Variants of a nanobody against a Streptomycetaceae ABM domain-containing protein

The target was an ABM domain-containing protein from Streptomycetaceae.

Target sequence: MSKTLFAQFTAREGAQDEVARLLRDYAARVREENGNLLFDVYTKASQPRSYWIFEVYEDEAAFQRHLKAPHGGPFNAALGPLIEEHASRLTFLDPVDLTSLAPMA

Starting nanobody, numbered sequentially along the chain: EVQLVESGGGVVQPGGSLRLSCAASGFTFSKAAMYWYRQAAGIERELIASISSDGSTRYADSVKGRFTISRDNSENTMYLQMNSLRAEDTGLYYCVKFEEVNIGGILYIVTDHWGQGTLVTVSS

This is the structural model for those sequences.
Amino acid sequence: MSKTLFAQFTAREGAQDEVARLLRDYAARVREENGNLLFDVYTKASQPRSYWIFEVYEDEAAFQRHLKAPHGGPFNAALGPLIEEHASRLTFLDPVDLTSLAPMA
Amino acid sequence: EVQLVESGGGVVQPGGSLRLSCAASGFTFSKAAMYWYRQAAGIERELIASISSDGSTRYADSVKGRFTISRDNSENTMYLQMNSLRAEDTGLYYCVKFEEVNIGGILYIVTDHWGQGTLVTVSS
Repeated sequence: MSKTLFAQFTAREGAQDEVARLLRDYAARVREENGNLLFDVYTKASQPRSYWIFEVYEDEAAFQRHLKAPHGGPFNAALGPLIEEHASRLTFLDPVDLTSLAPMA
Repeated sequence: EVQLVESGGGVVQPGGSLRLSCAASGFTFSKAAMYWYRQAAGIERELIASISSDGSTRYADSVKGRFTISRDNSENTMYLQMNSLRAEDTGLYYCVKFEEVNIGGILYIVTDHWGQGTLVTVSS
């Protein structure tokens, strides 16, 4: 049903402010997409260059629209030189429905 | 299944040299980019060198000019030649391979594979 993920990458030394500016602008564009429910940007408390982005999309179709959106290419092209990894790492998550669990006998 | 096995670590004096190897299996080695990471005590793992499938190399500034990454596709093996070793080079050295997808012309990492690591100790 919903599409839920973290995106992760590490800003190169000296690039944190530029990455944050890119993310500010990109997050604004993603949050305007039909079916984006959440796009929240964090850094690890112990490692301020390590970015974690929590993303939720209404359904698979909304996520596919996000992947095809014209603002993704320019963002990723600008991000690439500023991060230590050669690409963003994606971790897809499945929600757990805690309200439907059967009671213990 | 992807397996990565590092070897060649040991104890060496400052200024010395070591050569690390990473034996790879479970994927088409010649088509994969390969990476060396290291982890000193109390510090996050850091990328120190990479080699693309076509042989192009990249190095962290801290090791540039001292370390040389190479590959032998006929033996499915990656190497790290470490020269002019310093105390700061002490740590666990990991061989890494990433699983990647291309979505809409944009590359993403979806899985990583790590070896168990080989210990390098540089002590005076």

All structures and effects on binding were computed with a model, and none was measured.

1. The first variant changed the binder's phenylalanine 29 to leucine in CDR1 and glutamate 100 to phenylalanine in CDR3. Phe29 had no lasting contact, while Glu100 hydrogen-bonded to target His86. The pair scored below the start, which remained the working design. Leu29 stayed out of the interface, Phe100 rested against target Ala87, and binder Glu44 lost its hydrogen bond to target Gln47. The new nonpolar contact may not have repaid the lost polar ones.

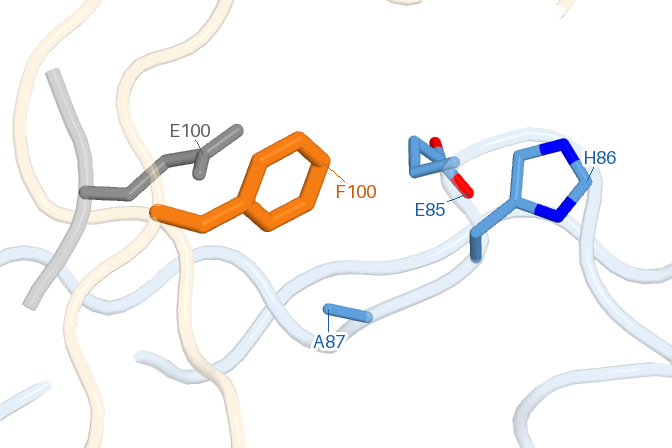
Glutamate 100 to phenylalanine, with the old side chain gray, the new one orange, and target Glu85, His86 and Ala87 blue. Each close-up shows one of several predicted models, with close polar atoms joined by dashes; the text goes by what most predictions agree on, which may be fewer bonds.

2. Next came tyrosine 35 to lysine in CDR1 and isoleucine 103 to leucine in CDR3. Tyr35 lay against target His86 and hydrogen-bonded to it, and Ile103 touched target Leu67. The swaps were predicted to be harmless but were not kept. Lys35 only grazed target Glu84 and Glu85, while Leu103 preserved the Leu67 contact. New packing between binder Phe98 and target Glu85 may have offset the loss of the tyrosine.

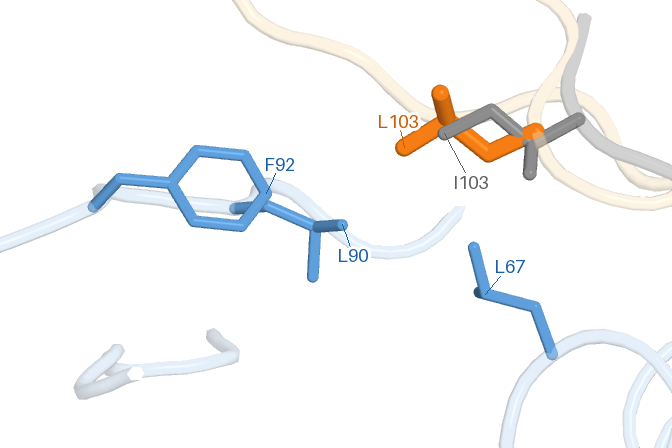
Isoleucine 103 to leucine, with target Leu67, Leu90 and Phe92.

3. Two CDR3 neighbors changed together, leucine 107 to phenylalanine and tyrosine 108 to leucine. Leu107 brushed target His86 and Ala87, and Tyr108 lay on target Ser88 and Leu90. This variant scored far below the working design. The nanobody could no longer be placed reliably on the target, so there were no new contacts to explain the drop.

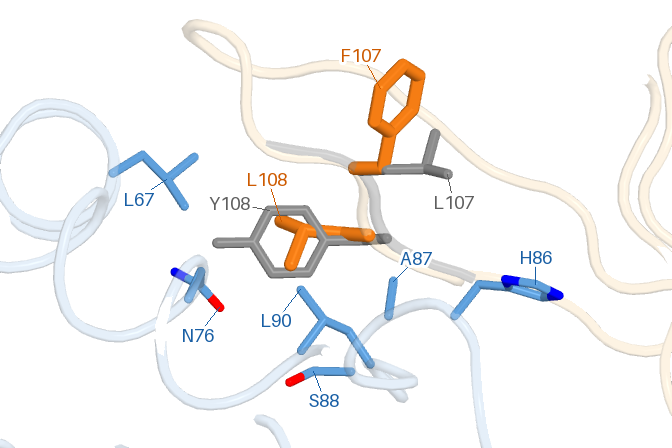
Leucine 107 to phenylalanine and tyrosine 108 to leucine, with target His86, Ala87, Ser88 and Leu90.

4. Also in CDR3, isoleucine 106 went to serine and aspartate 112 to tryptophan. Ile106 touched target Asn76, and Asp112 formed a salt bridge with target Arg89. The score hardly moved, and the working design stood. Ser106 and binder Tyr108 both gained hydrogen bonds to Asn76, while Trp112 leaned on Arg89. Either the salt bridge mattered little or these interactions made up for it.

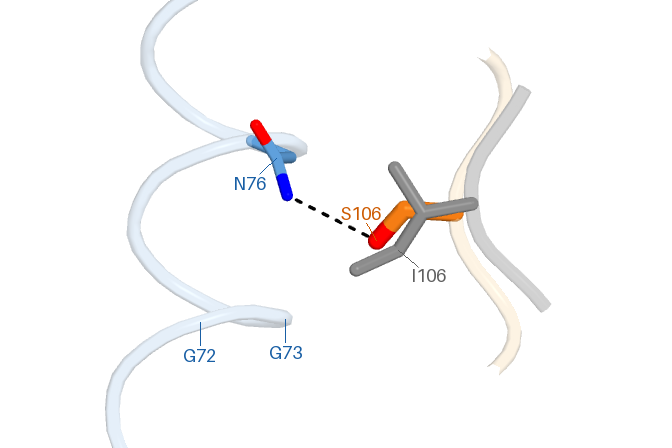
Isoleucine 106 to serine, beside target Gly72, Gly73 and Asn76.

5. This variant changed leucine 107 to isoleucine and tyrosine 108 to glutamine, altering the light touch on target His86 and Ala87 and the ring over target Ser88 and Leu90. It was predicted to destabilize the complex severely. As in variant 3, no dependable binding geometry emerged. Both variants removed the aromatic ring at 108, which made that the likelier cause, although position 107 changed each time too.

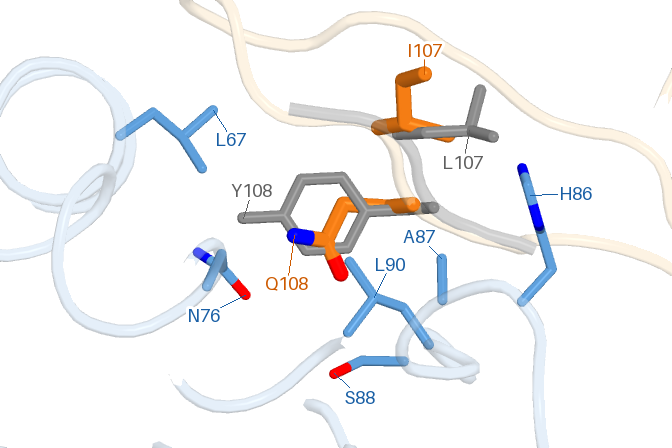
Leucine 107 to isoleucine and tyrosine 108 to glutamine, with target His86, Ala87, Ser88 and Leu90.

6. Arginine 58 to tyrosine in CDR2 was paired with isoleucine 109 to leucine in CDR3. Arg58 sat near the like charge of target Arg12. Ile109 touched target His86, Ala87 and Arg89, and its backbone hydrogen-bonded to those of target Ser88 and Leu90. The variant scored above the start and became the working design. Tyr58 packed against target Arg12 and Glu84 and hydrogen-bonded to the latter, while Leu109 kept all but the His86 contact. Replacing charge repulsion with a ring that could both pack and donate a hydrogen bond plausibly helped, though neither swap was tested alone.

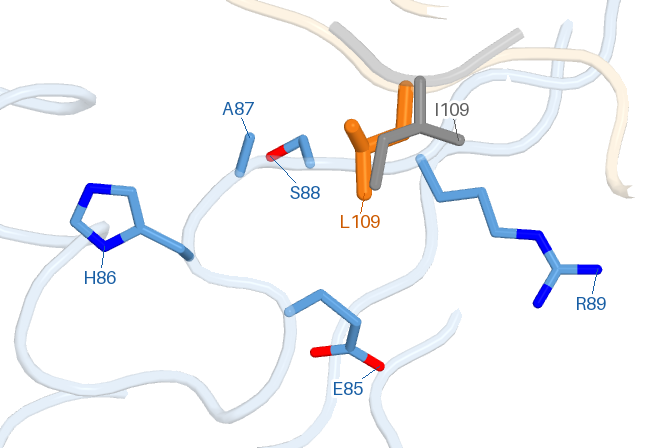
Isoleucine 109 to leucine, along target residues Glu85 to Arg89.

7. The same positions changed again, tyrosine 58 to lysine and leucine 109 to tyrosine. Tyr58 had engaged target Arg12 and Glu84, and the Leu109 side chain target Ala87 and Arg89. The combination was expected to hurt and was dropped. Lys58 reached target His86 and the Glu85 backbone but put a positive charge back near Arg12. Tyr109 retained the backbone pairing and added a His86 contact, so renewed repulsion was one possible cause and extra bulk at 109 another.

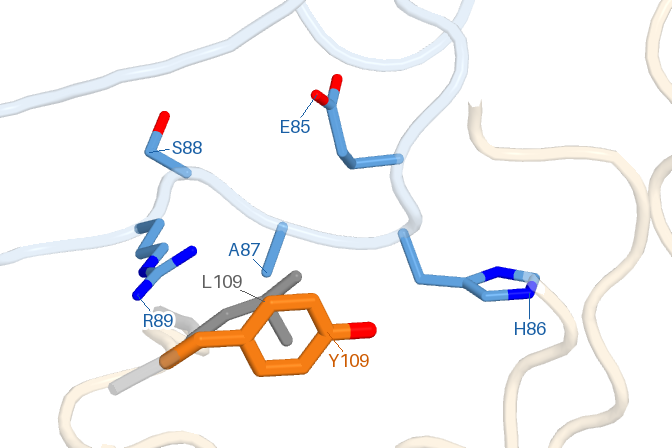
Leucine 109 to tyrosine, along target residues Glu85 to Arg89.

8. Phenylalanine 98 to glycine and leucine 109 to phenylalanine altered two CDR3 side chains that met target Arg89, with Leu109 also touching target Ala87. The result was far inferior by the score, and the modelled complex was too uncertain to read. Glycine may have removed support for the loop and made it more flexible, and the larger ring at 109 may have fitted poorly.

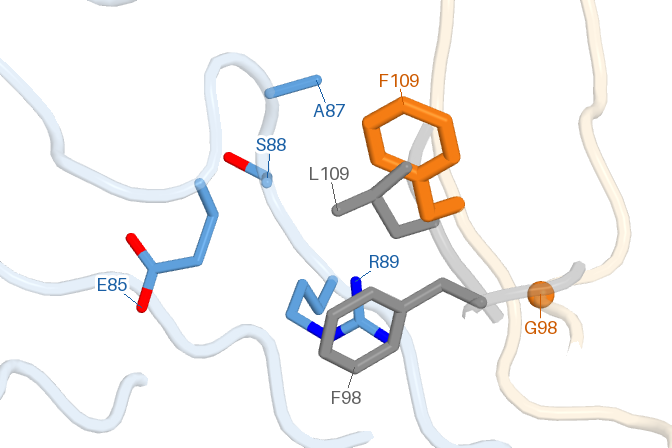
Phenylalanine 98 to glycine and leucine 109 to phenylalanine, with target Glu85, Ala87, Ser88 and Arg89.

9. Tyrosine 108 went to phenylalanine and leucine 109 back to isoleucine. The old side chains covered target Ser88 and Leu90, and target Ala87 and Arg89, respectively. The variant scored about level with the working design and was not adopted. Both new residues kept those contacts, and Ile109 also reached target Glu85, although binder Tyr58 let go of target Glu84. The hydroxyl at 108 and the exact branching at 109 appeared to matter little.

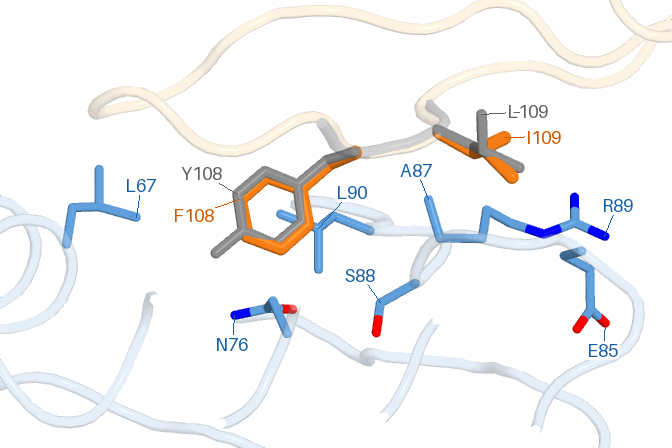
Tyrosine 108 to phenylalanine and leucine 109 to isoleucine, with target Glu85 and Ala87 to Leu90.

10. Tyrosine 35 to histidine came with tyrosine 58 to methionine. Tyr35 by now hydrogen-bonded to the backbone of target Glu85, while Tyr58 lay against target Arg12 and Glu84. The pair was predicted to be very harmful. His35 made no persistent contact, and Met58 only skimmed the tyrosine's former partners. Loosening two holds on the same target loop probably accounted for the size of the loss.

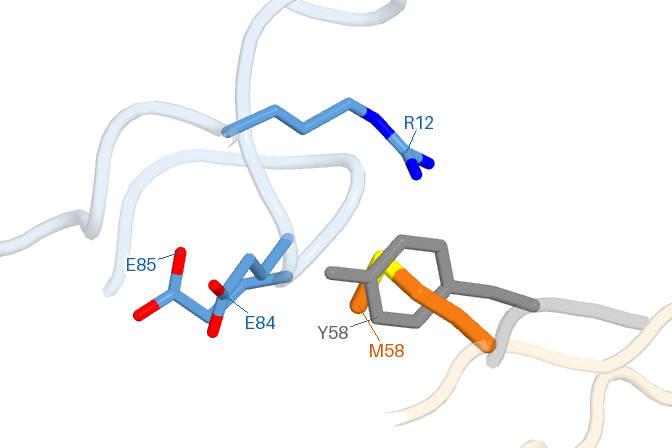
Tyrosine 58 to methionine, near target Arg12, Glu84 and Glu85.

11. In CDR3, isoleucine 106 changed to threonine and threonine 111 to aspartate. Ile106 rested on the target helix at Gly73 and Asn76, whereas Thr111 had no regular partner. The predicted effect was neutral, and neither swap was carried forward. Thr106 still touched Asn76, binder Tyr108 gained a hydrogen bond to that residue, and Asp111 remained unengaged. As in variant 4, a small polar side chain seemed acceptable at 106.

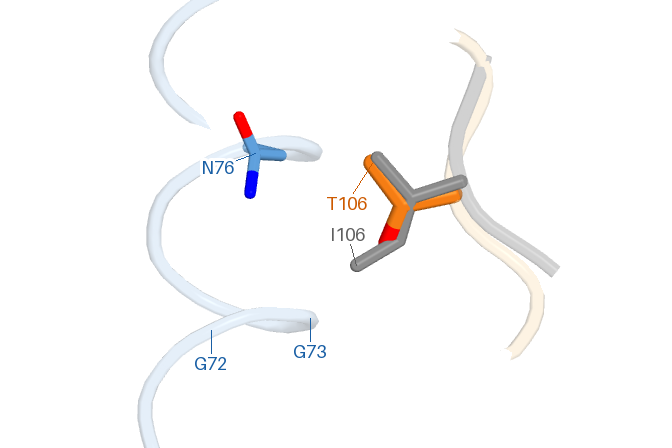
Isoleucine 106 to threonine, beside target Gly72, Gly73 and Asn76.

12. The next swaps were tyrosine 58 to leucine and leucine 107 to isoleucine. Tyr58 contacted target Arg12 and Glu84, and Leu107 now sat against target Ala87. The variant scored below the working design. Leu58 touched target His86 instead, with no hydroxyl to offer Glu84, and Ile107 scarcely reached Ala87. Either loss could have contributed. The complex remained well defined with Ile107, which pointed further toward position 108 as the trouble in variant 5.

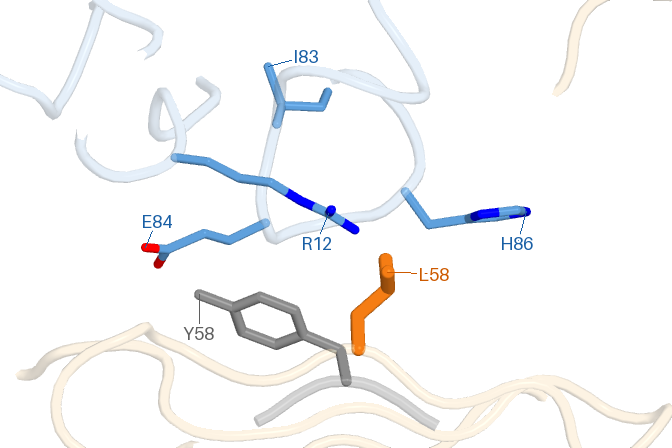
Tyrosine 58 to leucine, near target Arg12, Ile83, Glu84 and His86.

13. Tyrosine 58 to lysine was combined with leucine 109 to alanine, replacing the ring against target Arg12 and Glu84 and the side chain against target Ala87 and Arg89. This was predicted to destabilize the complex. Lys58 hydrogen-bonded to the target backbone at Gly80, Ile83 and Glu85. Ala109 kept its backbone bonds but lost its packing, and binder Ile106 and Leu107 also shed contacts. Backbone pairing at 109 apparently worked better with a larger side chain behind it.

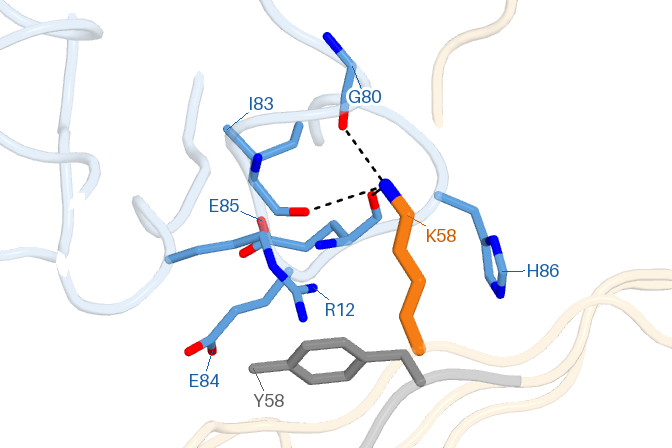
Tyrosine 58 to lysine, with target Arg12, Gly80 and Ile83 to His86.

14. Serine 52 to isoleucine in CDR2 accompanied isoleucine 103 to leucine. Ser52 had no consistent contact, and Ile103 touched target Leu67. The variant was superior by the score and became the working design. Ile52 packed against target His86 and Leu103 stayed on Leu67, although binder Leu107 lost its packing on target Ala87. Added nonpolar surface against the histidine ring was the likeliest explanation, since Leu103 gained no partner, but the swaps were not separated.

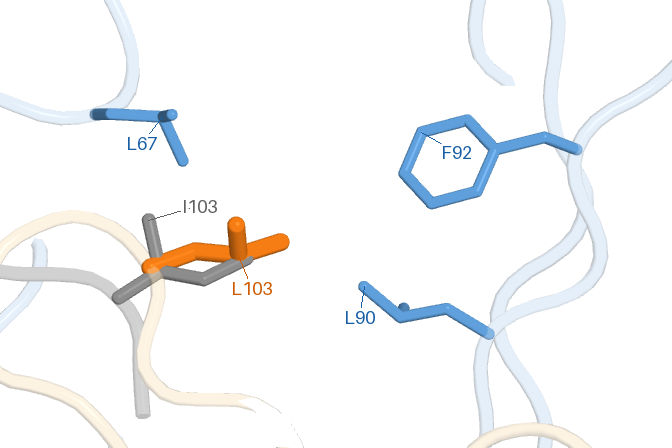
Isoleucine 103 to leucine, with target Leu67, Leu90 and Phe92.

15. Leucine 103 then went to tryptophan and aspartate 112 to arginine. Leu103 touched target Leu67, and Asp112 by this stage only brushed target Arg89. The variant scored far below the working design. Trp103 spread across target Phe63, Leu67, Leu90 and Phe92, while Arg112 found no stable partner. These contacts did not explain the drop, although a strained fit of the indole or a positive charge in the vicinity of Arg89 might have contributed.

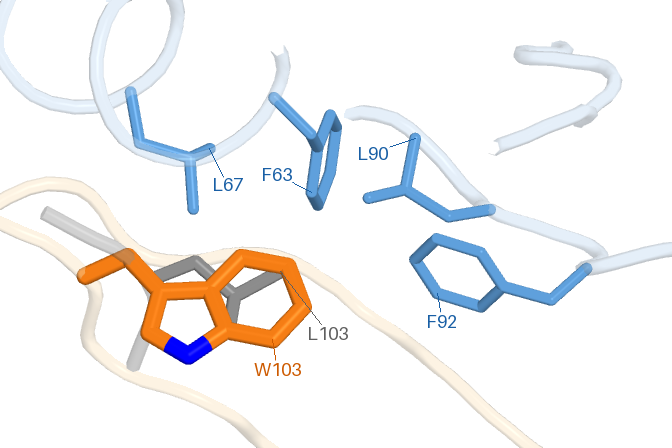
Leucine 103 to tryptophan, with target Phe63, Leu67, Leu90 and Phe92.

16. Glycine 104 to methionine was tried with tyrosine 108 to histidine, both in CDR3. Gly104 grazed target Leu67, and Tyr108 covered target Ser88 and Leu90. The swaps were expected to hurt and were left behind. Met104 reached target Leu67 and Lys68, His108 hydrogen-bonded to Ser88 while touching Leu90, and binder Ile106 lost contact with target Gly72. The loop may have needed glycine's flexibility, or the smaller, more polar ring may have suited Leu90 less well.

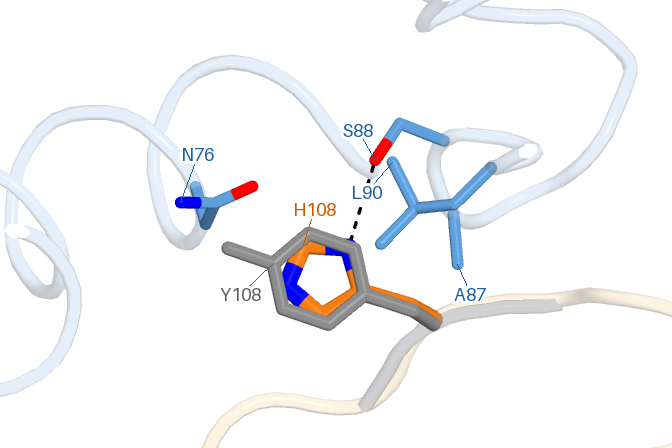
Tyrosine 108 to histidine, with target Asn76, Ala87, Ser88 and Leu90.

17. In CDR2, serine 50 changed to isoleucine and isoleucine 52 to asparagine. Ser50 made only glancing contact with target Glu84, while Ile52 lay on target His86. The pair was predicted to be strongly destabilizing. Ile50 pressed against target Glu85, Asn52 hardly reached His86, and binder Tyr35 lost its hydrogen bond to the Glu85 backbone. Lost histidine packing and a bulky nonpolar group beside the acidic loop could both have been costly.

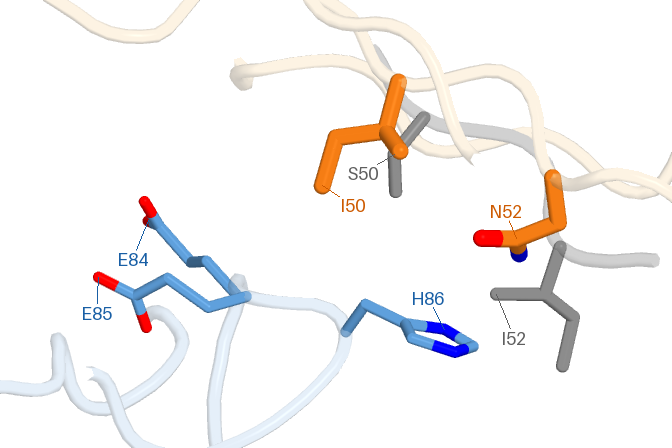
Serine 50 to isoleucine and isoleucine 52 to asparagine, with target Glu84, Glu85 and His86.

18. Tyrosine 58 to lysine was paired with tyrosine 108 to phenylalanine. Tyr58 met target Arg12 and Glu84, and Tyr108 target Ser88 and Leu90. The score was essentially unchanged, so the working design stayed. Phe108 preserved the ring's contacts, while Lys58 bonded to the target backbone at Gly80, Ile83 and Glu85 and lay along Glu85 and His86. Those bonds apparently could stand in for the tyrosine's, which suggested that position 109 contributed to the losses in variants 7 and 13, though both also lacked Ile52.

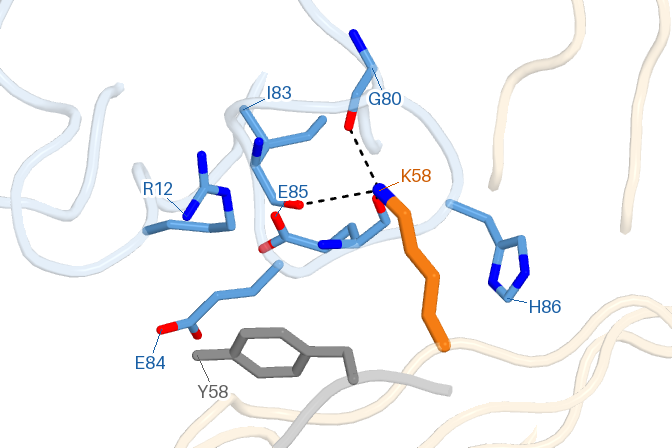
Tyrosine 58 to lysine, with target Arg12, Gly80 and Ile83 to His86.

The best design was variant 14, which scored far above the start. It carried serine 52 to isoleucine, arginine 58 to tyrosine, isoleucine 103 to leucine and isoleucine 109 to leucine.

Final sequence: EVQLVESGGGVVQPGGSLRLSCAASGFTFSKAAMYWYRQAAGIERELIASIISDGSTYYADSVKGRFTISRDNSENTMYLQMNSLRAEDTGLYYCVKFEEVNLGGILYLVTDHWGQGTLVTVSS

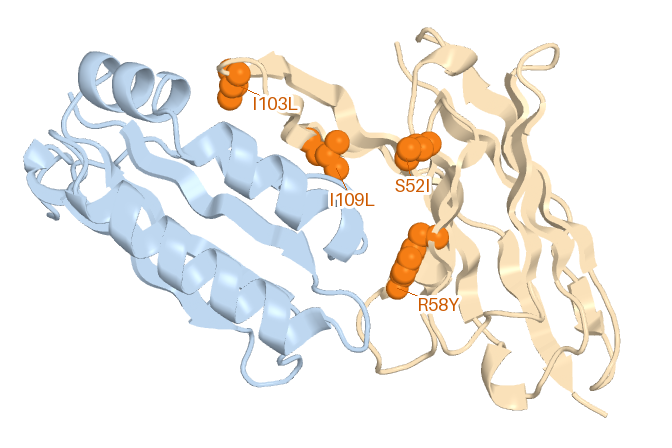
The whole final complex, with the target pale blue, the binder pale orange and the side chains that differ from the start as orange spheres.

The predictions favored a binder whose CDR3 paired backbone to backbone with the target strand at Ser88 and Leu90. That arrangement did best with leucine or isoleucine at binder position 109, tyrosine or phenylalanine at 108, and Phe98 retained beside target Arg89. A medium aliphatic side chain at 103 suited target Leu67, while 106 tolerated small polar residues near target Asn76. On the target loop from Glu84 to His86, the favored binder residues were a nonpolar Ile52 against the histidine, Tyr35 bonding to the backbone, and Tyr58 spanning target Arg12 and Glu84. Lysine was tolerated at 35 or 58 in particular combinations.

Because the swaps came in pairs, the warnings were less certain for any single position. The predictions disfavored variants that put a positive charge close to target Arg12, lost the six-membered ring at 108, placed alanine or an aromatic residue at 109, or left a purely nonpolar side chain at 58. Variants with added bulk at binder positions 50, 103 or 104 also scored lower, even though those side chains touched more of the target.